Side-chain replacements in an antibody Fv modelled against a GntR family transcriptional regulator

The starting design is an antibody Fv that sits across helices and adjoining loops of its target, a GntR family transcriptional regulator, with both variable domains in contact.

Target sequence: MNTQLSIDLSSPIPPFEQIRSQLASMISIGALSPGARLSPVRALAADLGVATGTVARAYKELEAAGLVESRRRSGTVVRASSSNSTSSAAAQREVSEAIEELLLSSRRAGFGSETILALLRARLQQEKWQ

Starting design: VH: QVQLQQSGPRLVRPSQTLSLTCAISGDSISKRTYAWSWIRQSPSRGLEWLGRTYYSDISFNDYAVSVKSRITVNPDTSRNQFTLQLNSVTPEDTALYYCARSDVSEDHYYFDYWGQGTLVTVSS VL: QSALTQPASVSGSPGQSITISCTGTSSDNVDIDDVSWYQQHPDKAPKVLLYDVSKRPSGVSSRFSGSKSGNTASLTISGLQAEDQADYHCSSFTDEGLDVFGGGTKLTVL

A model of the two together, with the target as the first chain:
């Protein structure tokens, strides 16, 4: 898996938490599907310019949360959901596809990331989204 | 100022469980950016990291392969301390035992504070 | 058995510079970019000197410097002083994020 992760060393959020939360979000929205293999710890550490222990901590927290698992020959892989509902997996894929379409449309409209976020925030408030 | 104060017996018989406690003052064990380790030192093996615990919503530990089947590290947030239990000890477990902290908030993984050390002899 | 190899001993005279090496073995997949160095006087706990190969925590003398070349990290002590006589340990991590220590180096100040 090649990562689209980014680390901000000036952030008050520790680097291991930045890695953990970004990977957890990618798993949650289906950008990393069950069975997907995460980069080896050392490789990701080199790519991000962080200590090996930082990536290892993030992977360990994801494993403790049940999102990934260590496999002897495959390294760390995204776990299949324990849910028996295929509608849950399908619903996640639908949301992921909708996000991709939003991004594509936003690129055509010339929207930057702050504009996209502002529009989503306004819409959620308008809907009184819980 | 941060201090790690160790306590526990200095003589343990073979096959028994070695138990040590590390009490923390001047800071809290409950910070997510801290990791708490046990390290031992002997003339034959030098410094040997044994294991660590992290504070998180669900505690989890890392253990050295050489002791993984026998070791437990337990945090006790209510007493601001953590413990080592090493089961089924042999004379080869005779060593000077240290507890130590790592602060990983800045992507820095080193042991910045150490306990005073406890020499544990395993002998009949 | 140690994933990090250090010389057993080194010596130097006051005022000289000395270097202590820490070499990862290819079979252990230890990251030399993560190396830390500790100084340990007799009957004392180790004290960190360097981390990430060359960075010094606050309060550590600039006489202690670090570098790496290939699969070897080096601690250099310049302007050697009598109080530098101690044991020196390197440490790093395995690919799985477990800590490892080198075997240690005894520095004798002549």

All structures and outcomes described here are computational predictions, not measurements. Numbering runs sequentially along each chain rather than following an antibody scheme. Binder residues carry the prefix VH or VL, and unprefixed residues belong to the target.

VH Arg32 and VH Val104 lie against Phe16, while VH Tyr54 and VH Phe60 cover the helix bearing Arg57, Lys60 and Glu61. VH Asp107 and VH Tyr109 meet the stretch from Val50 to Thr54, and VL Asp31 and VL Asp95 form salt bridges with Arg42. Each mutant is built on, and compared with, the best design so far, termed the baseline.

After VH p.Val104Phe and VH p.Glu106Arg, the binder is predicted to show a large gain in affinity, and both replacements enter the baseline. Valine reaches only Phe16, whereas VH Phe104 spans Phe16 and Arg57. VH Arg106 merely grazes Pro15, where the glutamate had no stable contact. VH Tyr109 loses its packing, and VL Phe93 meets Gly53. The new ring, suited to both an aromatic and a cationic neighbour, is a plausible source of the gain, although this mutant does not separate the replacements.

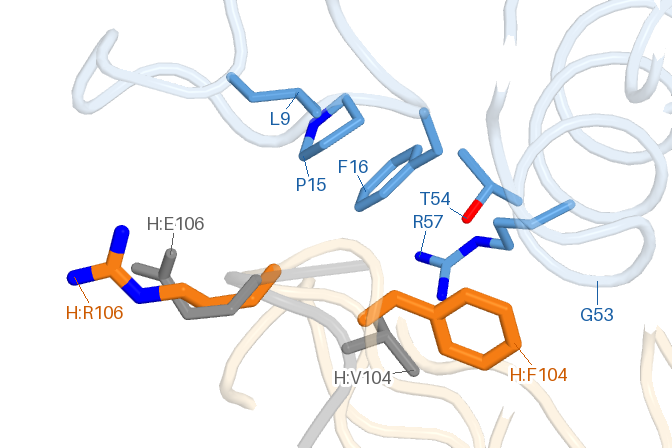
VH p.Val104Phe and VH p.Glu106Arg near Pro15, Phe16 and Arg57, with old side chains in gray, new ones in orange and target residues in blue. Here and below, any dashes link polar atoms that lie close in one sampled model; the text goes by what most predictions agree on, which may be fewer bonds.

Of the baseline and the VL p.Asp31Val mutant, the better predicted binder is the mutant, which is carried forward. Valine keeps the packing against Arg42 but gives up a hydrogen bond to Thr52, and the backbone of VH Asn61 now bonds to Lys60. A nonpolar group may be less costly than a carboxylate to shield from water here.

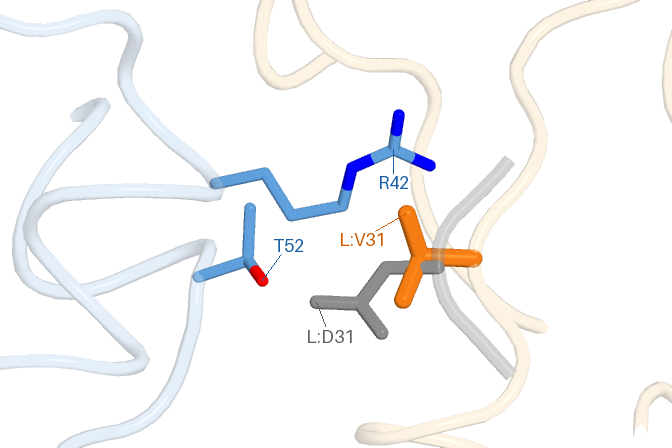
VL p.Asp31Val beside Arg42 and Thr52.

Against the baseline, the mutant with VH p.Arg32Trp and VH p.Phe60Asp loses on predicted affinity. Tryptophan lies against Pro14, Phe16 and Glu17 but cannot reproduce arginine's salt bridges to Glu17 and Glu61. Aspartate only brushes Lys60, where phenylalanine covered Lys60, Glu61 and Ala64. Either loss could account for the result.

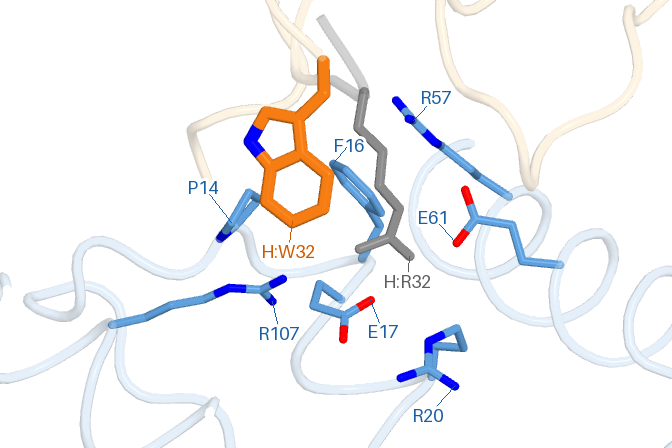
VH p.Arg32Trp with Pro14, Phe16, Glu17 and Glu61.

For the mutant combining VH p.Ser105Leu and VL p.Asp34Tyr, modelled binding deteriorates. Leucine, like serine, hardly reaches Pro14 and Pro15. Tyrosine retains aspartate's contact with Ala51 and adds hydrogen bonds to the backbone of Gly49 and Val50, but VH Asp107 leaves Leu9 and VL Phe93 leaves Thr52. The added bulk may unsettle neighbouring contacts.

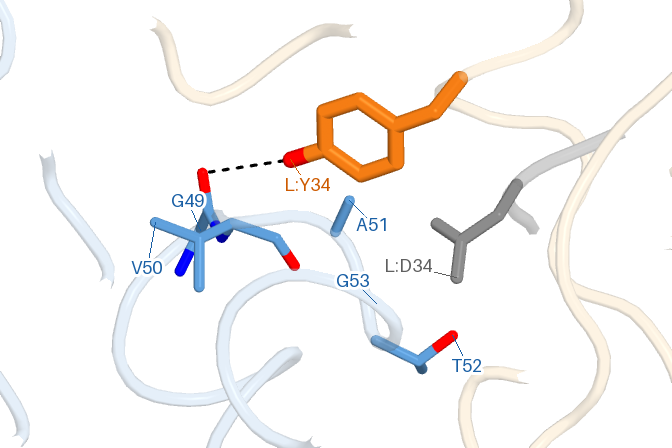
VL p.Asp34Tyr beside Gly49, Val50 and Ala51.

If VH p.Tyr54Gln, VH p.Phe104Ile and VL p.Phe93Asn are introduced, the computed verdict is severe impairment. The baseline's rings at these positions together cover Phe16, Thr52, Gly53 and Arg57. The mutant cannot be placed reliably on the target, so its contacts are unknown and lost aromatic packing is only a likely explanation.

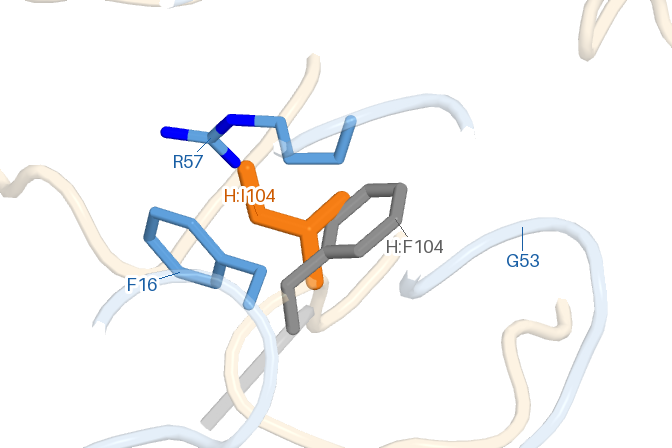
VH p.Phe104Ile, superimposed on the baseline pose, with Phe16, Gly53 and Arg57.

After VH p.Phe104Glu and VL p.Phe93Asn, the binder is expected to show a large loss in affinity. Glutamate exchanges packing on Phe16 and Arg57 for a salt bridge to Arg57. Asparagine keeps Thr52 and makes a backbone hydrogen bond to Arg42, but loses Gly53. The new polar contacts apparently cannot compensate for the missing rings.

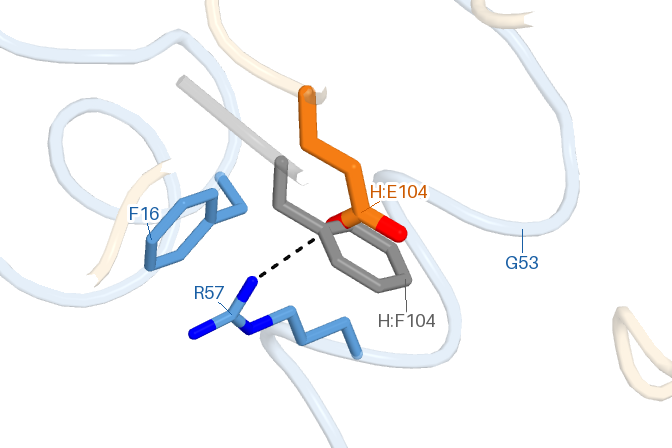
VH p.Phe104Glu with Phe16, Gly53 and Arg57.

Between the baseline and the VL p.Asp95Trp mutant, the better predicted binder is the baseline. Tryptophan rests against Arg42 in place of aspartate's salt bridge, and no other contact changes. This suggests that charge pairing is worth more here than a broad ring surface.

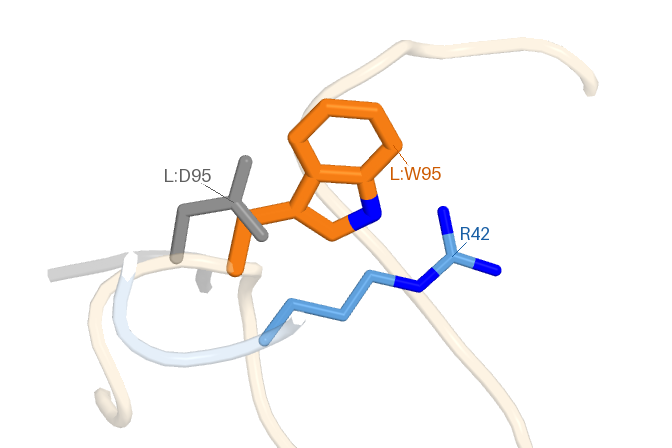
VL p.Asp95Trp beside Arg42.

Against the baseline, the mutant with VL p.Asp34Gly and VL p.Gly97Pro loses on computed affinity. Proline settles onto Ala56, which glycine scarcely reached, but VL position 34 loses Ala51 and VL Val31 shifts from Arg42 to Thr52. Both replacements alter backbone freedom, so changed loop shape may contribute.

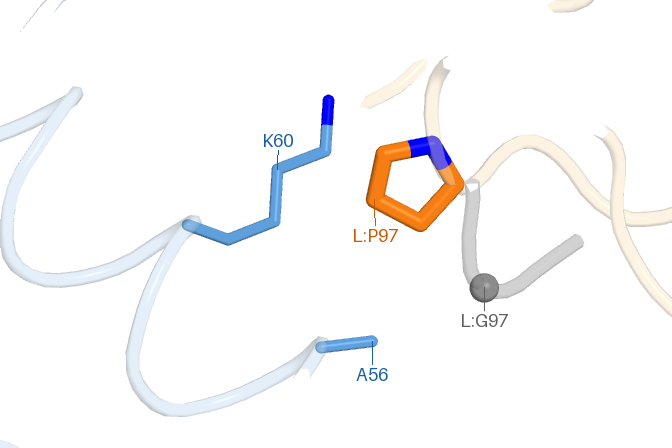
VL p.Gly97Pro near Ala56 and Lys60.

For the VH p.Phe60Glu mutant, binding is predicted to deteriorate. Packing across Lys60, Glu61 and Ala64 shrinks to a glancing contact with Lys60, and no salt bridge forms despite the opposite charges. Although VH Ser59 gains a hydrogen bond to Glu61, this helical surface seems to prefer a ring lying over it.

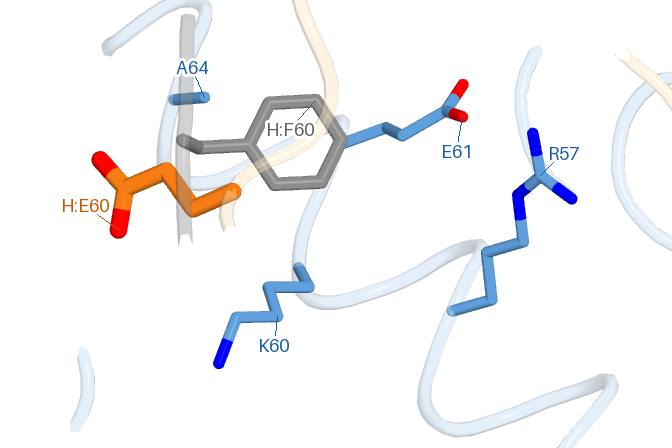
VH p.Phe60Glu with Lys60, Glu61 and Ala64.

If VL p.Phe93Leu is introduced, the predicted verdict is essentially no change, and the baseline is retained. Leucine only skims Arg42 and Gly53, whereas phenylalanine rests on Thr52 and Gly53. That packing therefore appears to contribute little, at least when another hydrophobic residue takes its place.

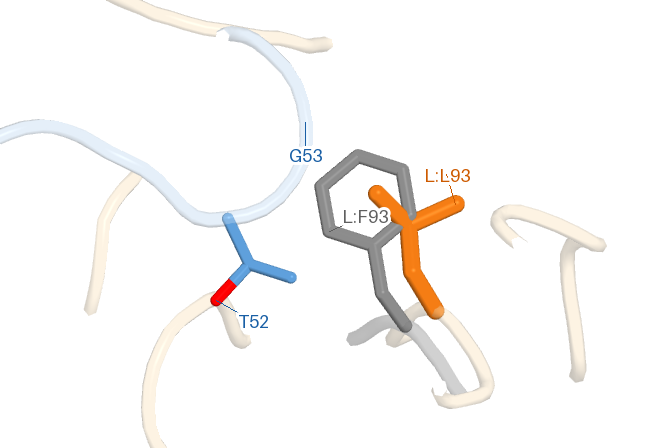
VL p.Phe93Leu beside Thr52 and Gly53.

After VL p.Asp34Ile, the binder shows a loss in modelled affinity. Both side chains contact Ala51, so the local contact does not explain the difference. As with tyrosine at this position, VH Asp107 leaves Leu9 and VL Phe93 leaves Thr52, hinting that aspartate helps to position the surrounding loops.

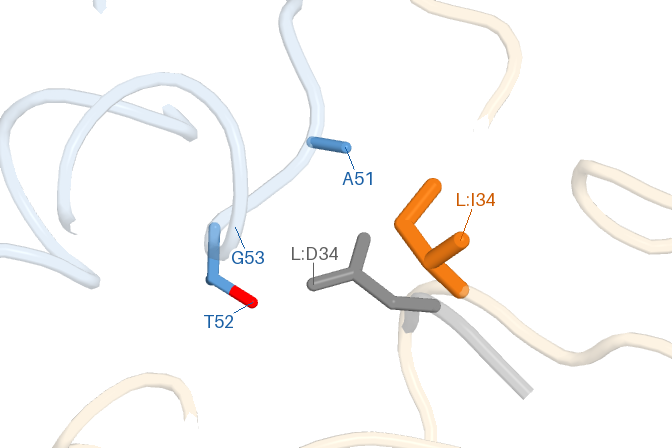
VL p.Asp34Ile with Ala51, Thr52 and Gly53.

Of the baseline and the VH p.Phe104Glu single mutant, the baseline is by far the better predicted binder. Glutamate again pairs with Arg57 and abandons Phe16, from which VH Arg32 also withdraws. This replacement alone thus suffices for a large loss, probably because it uncovers a hydrophobic patch.

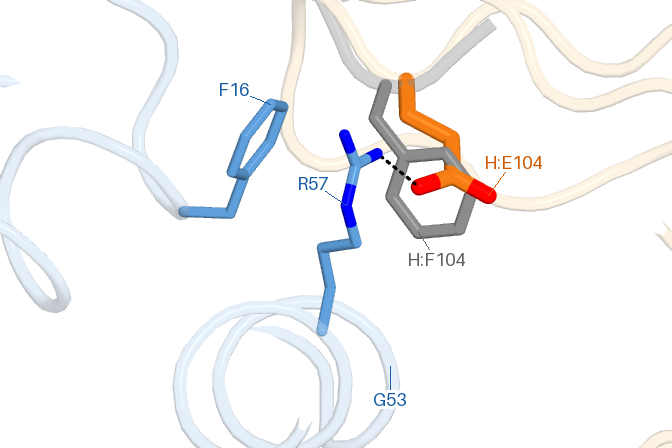
VH p.Phe104Glu near Phe16, Gly53 and Arg57.

Against the baseline, the VH p.Phe104Pro mutant loses heavily on predicted affinity. Proline still touches Phe16 but no longer reaches Arg57, and VH Asp107 loses Val50. Contact with Phe16 alone seems insufficient, and proline may also constrain the loop unfavourably.

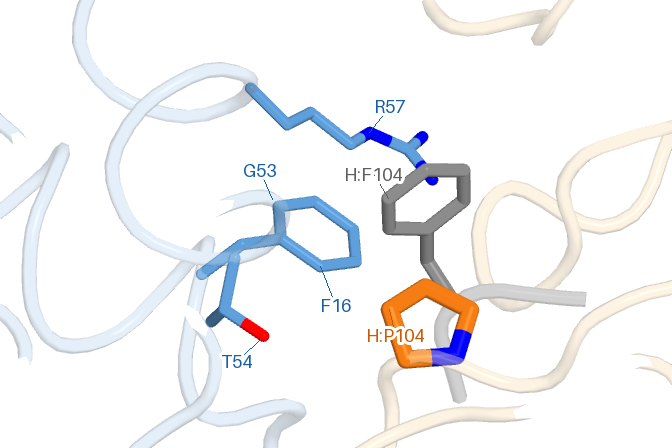
VH p.Phe104Pro with Phe16, Thr54 and Arg57.

For the mutant with VH p.Phe104Gln and VL p.Asp95Gln, binding is expected to deteriorate. VH Gln104 preserves packing on Phe16 and Arg57 and hydrogen bonds to Arg57 and the Gly53 backbone, while VL Gln95 touches Arg42 without the former salt bridge. Spanning Phe16 and Arg57 may explain why the loss is milder than with glutamate or proline at VH position 104, though the cost cannot be apportioned between the replacements.

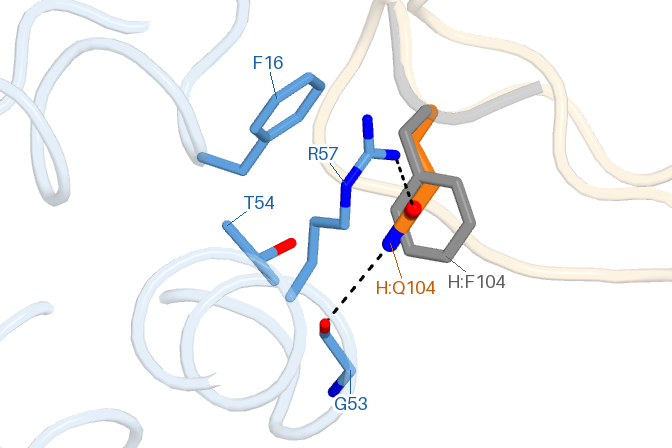
VH p.Phe104Gln with Phe16, Gly53 and Arg57.

If VH p.Tyr54Trp, VH p.Ser105Glu and VH p.Tyr109Phe are introduced, the computed verdict is improvement, and all three join the baseline. Tryptophan keeps tyrosine's contact with Arg57, extends to Lys60 and hydrogen bonds to Glu61, which VH Ser56 now also engages. VH Phe109 rests on Ala51 and Gly53, where the baseline's tyrosine had no stable contact, while VH Glu105 remains as peripheral as serine. Broader aromatic coverage is a reasonable explanation, but no single replacement can be credited.

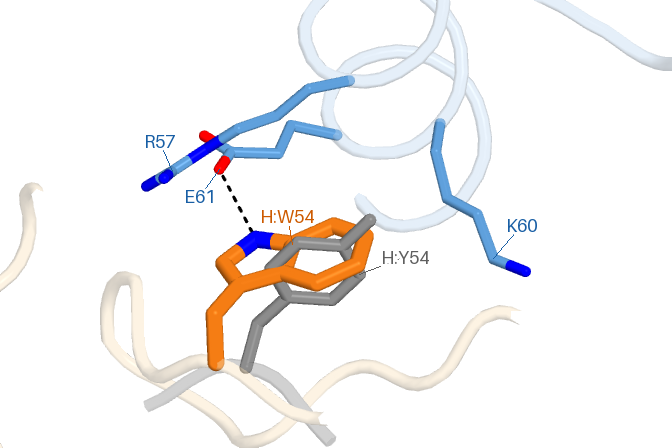
VH p.Tyr54Trp with Arg57, Lys60 and Glu61.

After VH p.Glu105Phe and VH p.Asp107Glu, the binder is predicted to lose affinity relative to this new baseline. Phenylalanine turns a marginal contact into packing on Pro14 and Phe16, although VH Thr33 loses Pro14. VH Glu107 forfeits aspartate's packing on Leu9 and Val50 and its backbone hydrogen bonds to Ala51 and Thr54. The longer acid may fit poorly despite its conserved charge, but its effect is not isolated.

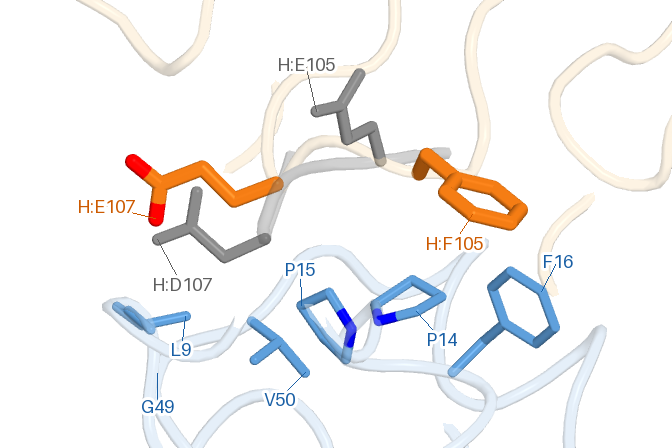
VH p.Asp107Glu and VH p.Glu105Phe with Leu9, Pro14, Phe16 and Val50.

The best design overall carries VH p.Tyr54Trp, VH p.Val104Phe, VH p.Ser105Glu, VH p.Glu106Arg, VH p.Tyr109Phe and VL p.Asp31Val. Its interface is modelled with confidence, and its predicted binding is far better than that of the starting design.

Final design: VH: QVQLQQSGPRLVRPSQTLSLTCAISGDSISKRTYAWSWIRQSPSRGLEWLGRTWYSDISFNDYAVSVKSRITVNPDTSRNQFTLQLNSVTPEDTALYYCARSDFERDHFYFDYWGQGTLVTVSS VL: QSALTQPASVSGSPGQSITISCTGTSSDNVVIDDVSWYQQHPDKAPKVLLYDVSKRPSGVSSRFSGSKSGNTASLTISGLQAEDQADYHCSSFTDEGLDVFGGGTKLTVL

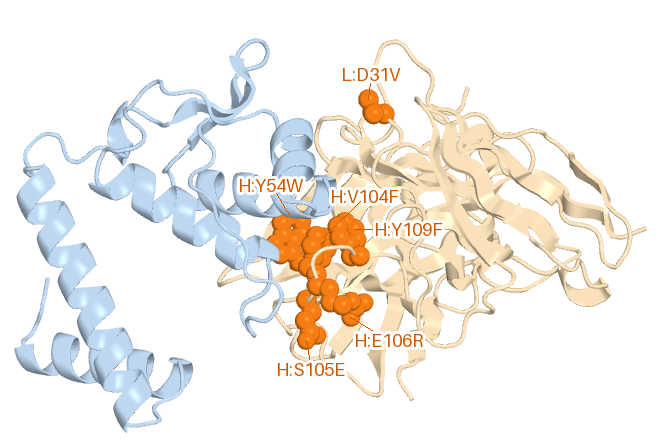
The final complex, with the target in pale blue, the binder in pale orange and side chains that differ from the start as orange spheres.

The predictions most clearly favour an aromatic ring at VH position 104, spanning Phe16 and Arg57. They also favour phenylalanine at VH position 60 over Lys60, Glu61 and Ala64, aspartate at VL position 95 paired with Arg42, valine at VL position 31 and aspartate at VL position 34. Support for VH Trp54, VH Phe109, the salt-bridging VH Arg32 and the short VH Asp107 comes only from combined replacements, while VL position 93 tolerates leucine. The changes to avoid, by these predictions, are exchanging the central VH rings for acids merely because a basic residue is near, placing proline at VH position 104, and giving up an existing salt bridge for bulk.